User: What surface does this 76-residue minibinder cover on its target, a CooT family nickel-binding protein from a Candidatus Jordarchaeia archaeon?

Target: MCEFNVKVKEHDGEKEVANDIVYVKLDGEGVTLKDITSKPTKVESAIVSYVNVTSEELHLVKHPLIGAFLKLLSELSSSSNLEDAQASWKAFVKEGERLLSATKHHS

Starting binder: NKYSRAEMVQIIKRRAANPSGEMPSDENLARALEIVENYSPEQLRRRIRKLERRKKKDLTRFVLLEIFKLVLANQQ

Advisor: It covers a patch of strands and loops, including the target's Met1, the acidic Glu3, Asp20 and Glu56, and the stretch from Ile36 to Lys39. Structures and binding outcomes here are all computed, not measured. Each mutant is compared with the template, the best design so far.

User: The binder's loop residue Arg54 forms a salt bridge with the target's Asp20. With glutamine in place of Arg54, would binding suffer?

Advisor: Yes, predicted binding suffers. Gln54 hydrogen-bonds to the target's Asn19 instead, and the binder's Arg47 picks up Asp20. A neutral amide is probably a poor substitute for the charge pair.

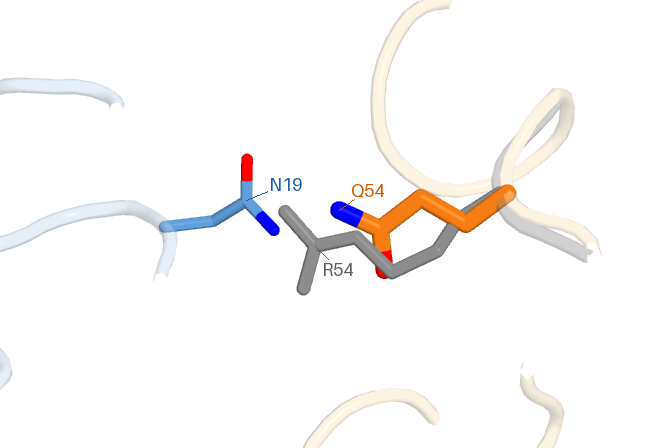
Glutamine (orange) in place of Arg54 (gray, overlaid on the new pose), with the target's Asn19 (blue). The close-ups each come from a single predicted structure, whose polar contacts are dashed; a bond that most other predictions lack is treated as absent in the text.

User: Ala32, in the binder's second helix, rests against the target's Ile36 and Thr37. Does leucine in place of Ala32 hurt or help?

Advisor: It hurts badly in the prediction, and no reliable binding arrangement emerges. The likely reason is too little room for a larger side chain against this target loop.

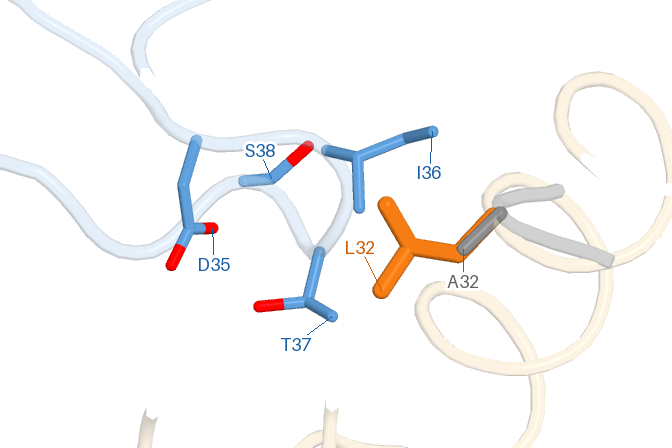
Leucine in place of Ala32, overlaid on the template's pose, with target residues Asp35 to Ser38.

User: Arg47, in the binder's third helix, bridges to the target's Glu3 and Glu56, lies against Glu3 and hydrogen-bonds to the Met1 backbone. Which way does histidine in place of Arg47 shift affinity?

Advisor: Downward, by the prediction. His47 touches and hydrogen-bonds to Glu3, but the other links go. Shorter and mostly neutral, it probably cannot serve two carboxylates.

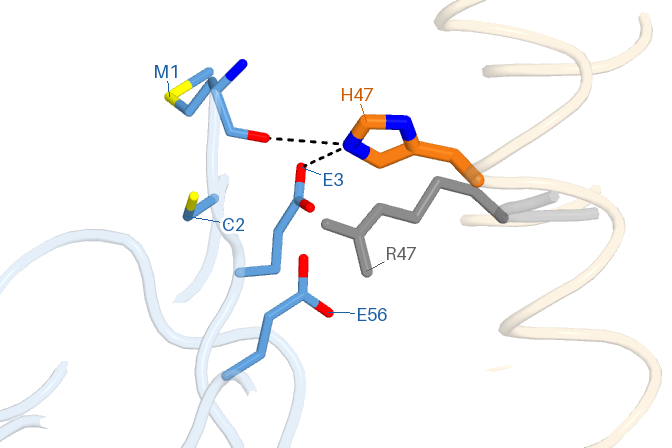
Histidine in place of Arg47, with the target's Met1, Cys2, Glu3 and Glu56.

User: The binder's Asn28, in helix two, only grazes the target's Thr37 and Ser38. Would tyrosine in place of Asn28 weaken binding?

Advisor: Yes, predicted binding falls sharply, and the mutant's placement becomes uncertain. The ring may not fit: light contact need not mean spare room.

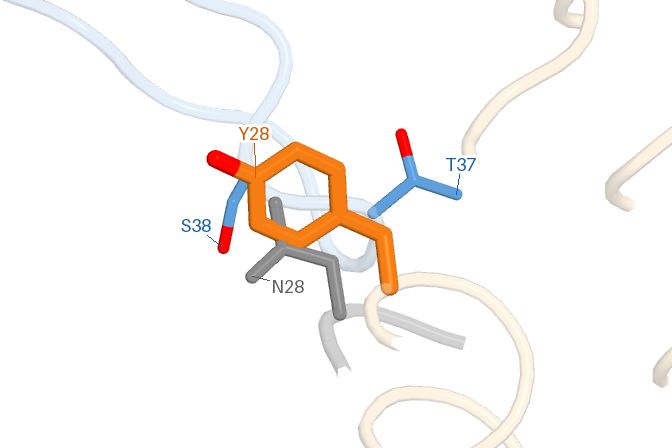
Tyrosine in place of Asn28, with the target's Thr37 and Ser38.

User: The binder's Val36, on the same helix, brushes the target's Ile36. Say whether phenylalanine in place of Val36 hurts or helps.

Advisor: It is predicted to hurt greatly, leaving no dependable pose. Phenylalanine suits a hydrophobic partner chemically, so its bulk is the likelier problem.

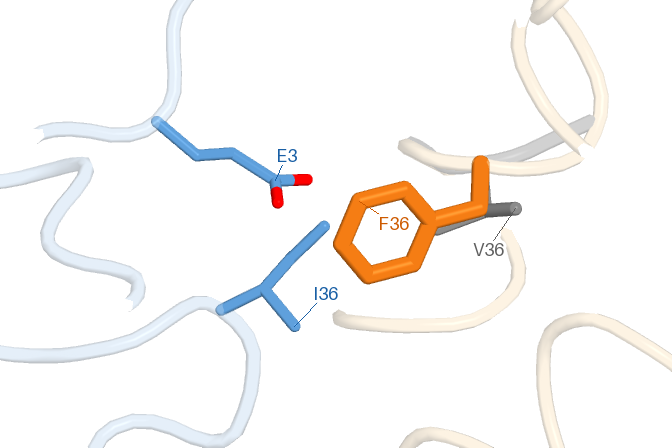
Phenylalanine in place of Val36, overlaid on the template's pose, with the target's Glu3 and Ile36.

User: Back to the binder's Arg47, which links the target's Met1, Glu3 and Glu56. Predict how isoleucine in place of Arg47 shifts affinity.

Advisor: Expected affinity drops steeply, and the complex cannot be modelled with confidence. Isoleucine offers neither charge nor side-chain hydrogen bonds, which presumably leaves the glutamates without a key partner.

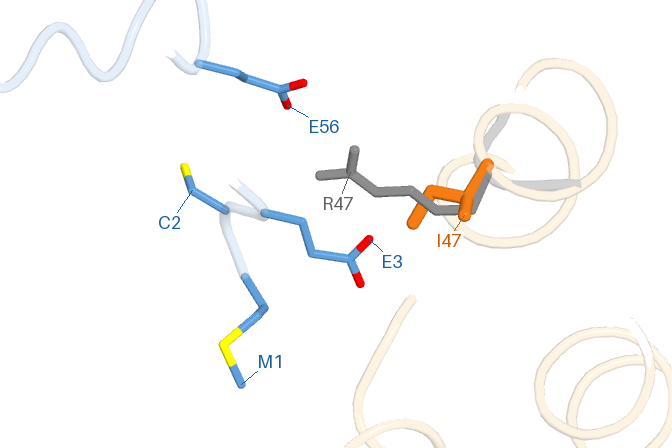
Isoleucine in place of Arg47, overlaid on the template's pose, with the target's Met1, Cys2, Glu3 and Glu56.

User: If we put serine in place of Ala32, where the binder meets the target's Ile36 and Thr37, would binding suffer?

Advisor: Yes, modelled binding weakens. Ser32 still touches Ile36 and hydrogen-bonds to its backbone, but loses Thr37, while the binder's Arg46 loses its salt bridge to the target's Glu56. Together with leucine, this suggests the position prefers something both small and nonpolar.

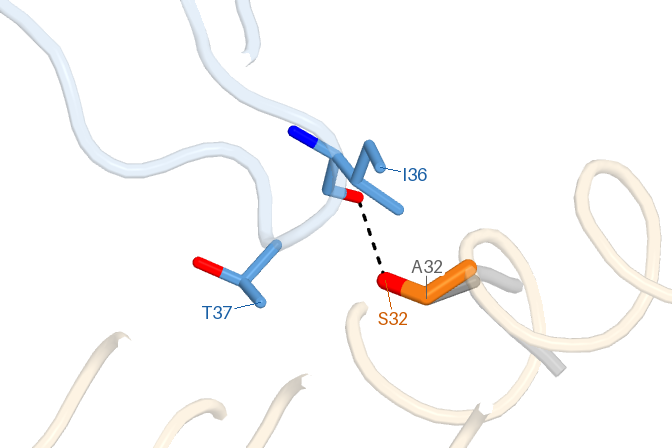
Serine in place of Ala32, with the target's Ile36 and Thr37.

User: Thr60, in the binder's fourth helix, hydrogen-bonds to the target's Lys39. Does isoleucine in place of Thr60 help or hurt?

Advisor: It hurts predicted binding. Ile60 settles against the target's Asp35 and Thr37, but cannot keep the hydrogen bond. These polar neighbours probably suit a hydroxyl better.

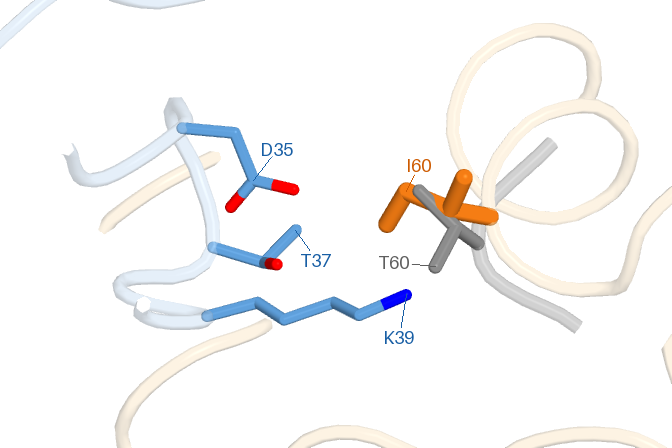
Isoleucine in place of Thr60, with the target's Asp35, Thr37 and Lys39.

User: Leu64, also in the binder's fourth helix, lies against the target's Asp20. Which way does lysine in place of Leu64 move affinity?

Advisor: Upward; predicted affinity rises, and this mutant becomes the template. Lys64 forms salt bridges with the target's Asp20 and Asp35 and lies along Asp35 and Ile36. Lysine probably fits because its tip complements the acids while its hydrocarbon stem preserves packing. The binder's Ile67 also gains contact with Ile36, and its Lys50 with Asp20, though Arg47 loses its salt bridge to Glu3.

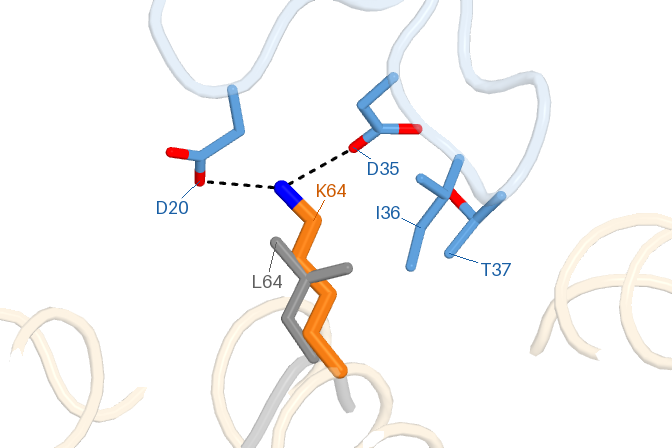
Lysine in place of Leu64, with the target's Asp20, Asp35, Ile36 and Thr37.

User: In this template, the binder's loop residue Tyr39 touches the target's Met1 and Glu3 and hydrogen-bonds to Glu3. Would arginine in place of Tyr39 cost any binding?

Advisor: Yes, binding is predicted to suffer. Arg39 bridges to the target's Glu3 and Glu56 and hydrogen-bonds to the Met1 backbone, but the ring's packing is gone, and the binder's Arg47 loses contacts with Met1 and Glu3. The two arginines may be competing for the same partners.

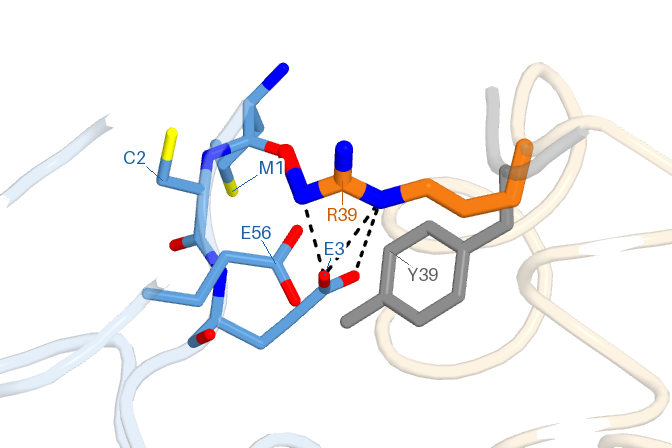
Arginine in place of Tyr39, with the old binder overlaid on the new pose and the target's Met1, Cys2, Glu3 and Glu56.

User: Phe68, in the binder's fourth helix, leans on the target's Ile36. Does tyrosine in place of Phe68 hurt or help?

Advisor: Neither; predicted binding is about the same, so Phe68 stays. Tyr68 keeps the Ile36 contact and adds a hydrogen bond to the target's Glu3. The shared ring seems to matter more than the hydroxyl.

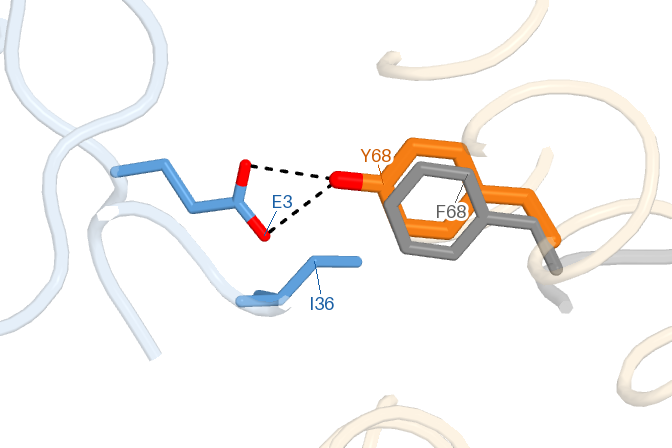
Tyrosine in place of Phe68, with the target's Glu3 and Ile36.

User: The binder's Arg47 now touches the target's Glu3, bridges to Glu56 and hydrogen-bonds to the Met1 backbone. Where does lysine in place of Arg47 take affinity?

Advisor: Far downward, in the prediction. Lys47 gives up all three partners for the target's Asp20, which the binder's Lys50 loses. Charge alone appears insufficient. The histidine, isoleucine and lysine results all point to arginine's long reach and broad tip, which can bond to several groups at once.

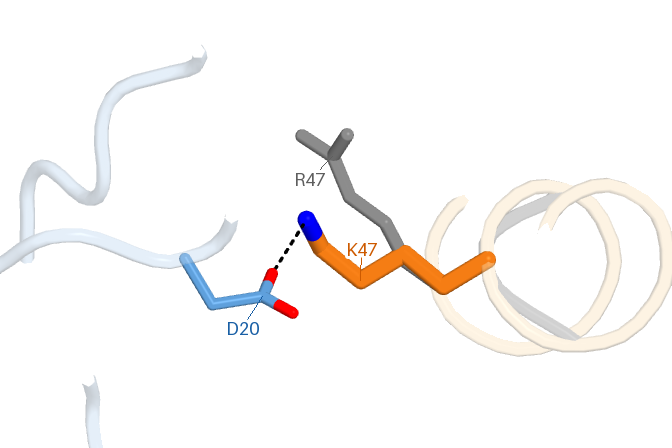
Lysine in place of Arg47, with the old binder overlaid on the new pose and the target's Asp20.

User: Arg31, in the binder's second helix, now only skims the target's Ser38. With phenylalanine in place of Arg31, would binding suffer?

Advisor: Yes, severely, according to the prediction. Phe31 also just skims Ser38. Elsewhere the binder's Pro24 loses the target's Thr37 and Arg47 loses Met1, though other contacts form. These shifts do not clearly explain so large a drop.

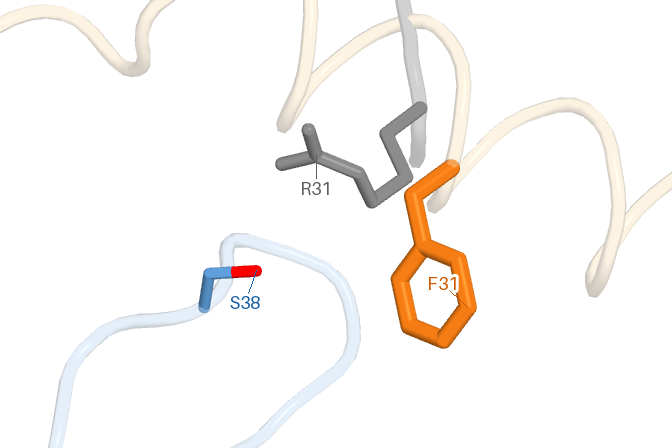
Phenylalanine in place of Arg31, with the target's Ser38.

User: Say whether asparagine in place of Phe68, the binder's ring against the target's Ile36, hurts or helps.

Advisor: It hurts modelled binding. Asn68 makes no lasting contact, and the binder's Val36 and Ile67 also lose their hold on Ile36. Since tyrosine is tolerated, a ring here probably supports the whole hydrophobic cluster.

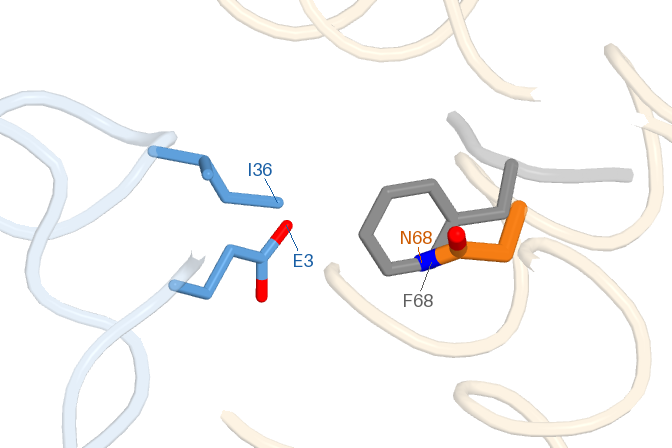
Asparagine in place of Phe68, with the target's Glu3 and Ile36.

User: Gln43, in the binder's third helix, hydrogen-bonds to the backbone of the target's Met1. Predict the direction affinity takes with tyrosine in place of Gln43.

Advisor: Upward; affinity is expected to rise, and this mutant, still carrying Lys64, becomes the template. Tyr43 hydrogen-bonds to the target's Glu56 and the Glu3 backbone, and rests against Glu56. The binder's Arg47 releases Met1 but gains salt bridges to Glu3 and Asp20, while Lys50 leaves Asp20. Tyrosine probably works by combining a packing surface with hydrogen bonding.

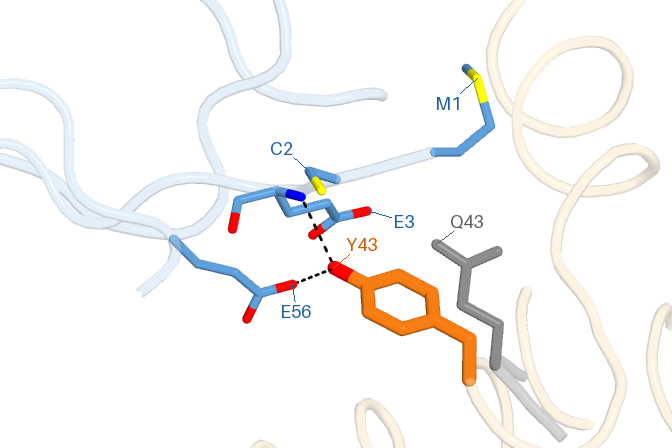
Tyrosine in place of Gln43, with the target's Met1, Cys2, Glu3 and Glu56.

User: The binder's Arg31 still has only slight contact with the target's Ser38. Would serine in place of Arg31 weaken binding?

Advisor: No, predicted binding holds roughly steady, and the template is unchanged. Ser31 has no persistent target contact. Arginine thus seems dispensable, and the loss with phenylalanine may reflect trouble accommodating a rigid, nonpolar ring.

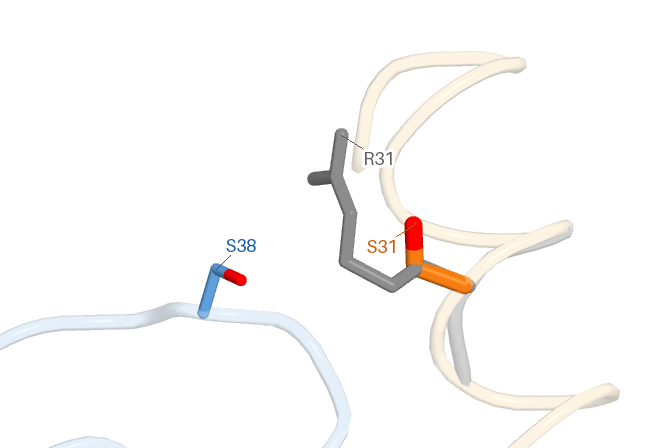
Serine in place of Arg31, with the target's Ser38.

User: The binder's Ile35, in helix two, lightly touches the target's Met1 and Ile36. Does glutamate in place of Ile35 hurt or help?

Advisor: Neither, as modelled, so Ile35 stays. Glu35 just brushes Met1. The position is probably peripheral enough to tolerate a negative charge.

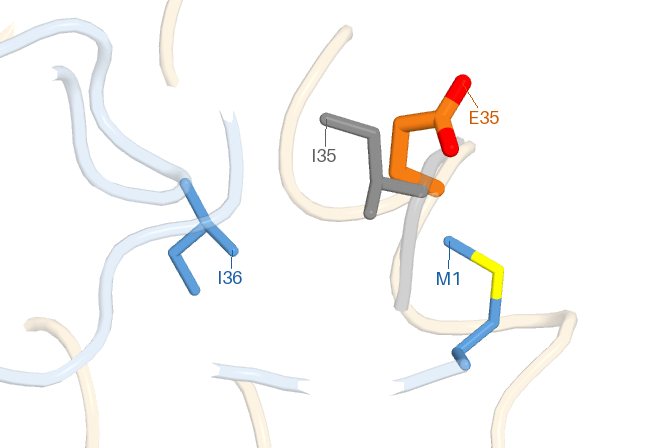
Glutamate in place of Ile35, with the target's Met1 and Ile36.

User: The binder's Tyr43 engages the target's Glu56 and the Glu3 backbone. Which way does glutamate in place of Tyr43 shift affinity?

Advisor: Downward; computed affinity drops. Glu43 puts a negative charge near Glu56, the binder's Arg47 loses its bridges to Glu3 and Asp20, and Tyr39 no longer rests on Glu3. Repulsion and the missing ring probably both contribute.

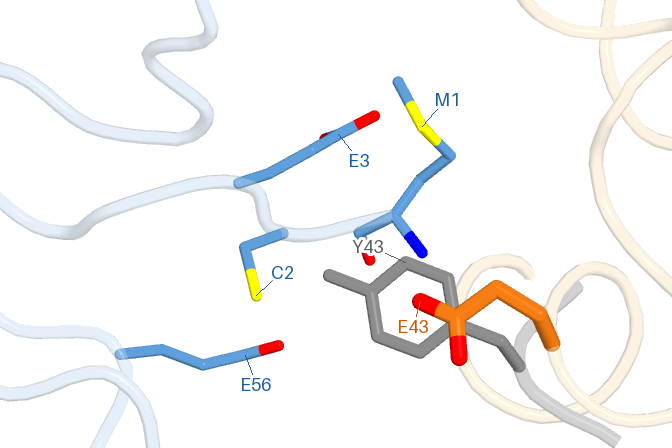
Glutamate in place of Tyr43, with the target's Met1, Cys2, Glu3 and Glu56.

User: Arg46, in the binder's third helix, forms a salt bridge with the target's Glu56. With histidine in place of Arg46, would binding suffer?

Advisor: No, it is predicted to stay about level, and the template keeps Arg46. His46 hydrogen-bonds to Glu56, though Tyr43 stops lying against that residue. A hydrogen bond may suffice because Glu56 has other positive partners on the binder.

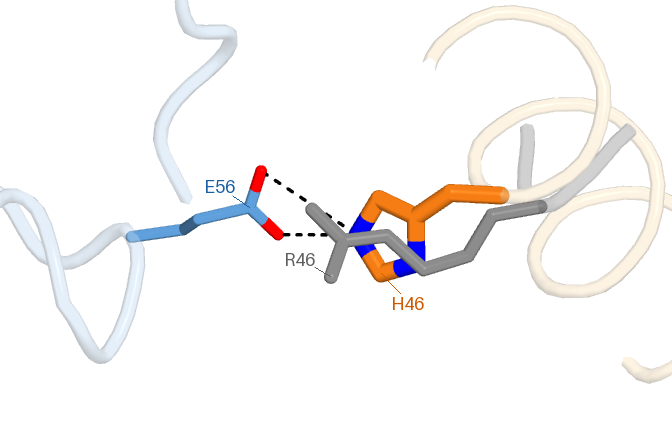
Histidine in place of Arg46, with the target's Glu56.

User: Which design is best overall?

Advisor: The one with two mutations, lysine in place of Leu64 and tyrosine in place of Gln43. Its predicted binding is far better than the starting design's, and its interface is modelled with confidence.

Final binder: NKYSRAEMVQIIKRRAANPSGEMPSDENLARALEIVENYSPEYLRRRIRKLERRKKKDLTRFVKLEIFKLVLANQQ

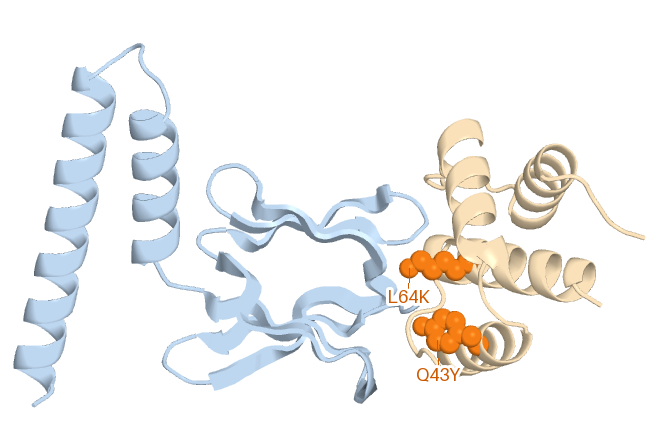
The final complex, with the target pale blue, the binder pale orange and the side chains that differ from the start as orange spheres.

User: What does this target want from a binder?

Advisor: The predictions favor well-placed positive charges and hydrogen bonds for its acidic residues. On the binder, that means arginine at 47, reaching the target's Glu3, Asp20 and Glu56; arginine at 54 for Asp20; and lysine at 64 for Asp20 and Asp35. Tyrosines at binder positions 39 and 43 supply packing and hydrogen bonds around Glu3 and Glu56. The binder's Arg46 and Lys50 also pair with Glu56, though histidine serves about as well at 46.

Around the target's Ile36, they favor a snug hydrophobic cluster from the binder: alanine at 32, valine at 36, Ile67 and an aromatic ring at 68, with Pro24 against the neighbouring Thr37.

They disfavor bulky replacements at binder positions 28, 32 and 36, phenylalanine at 31, isoleucine at 60, small polar residues at 32 or 68, and negative charge at 43. Nor is positive charge enough by itself: arginine at 39 and lysine at 47 both form salt bridges, yet both lower predicted binding.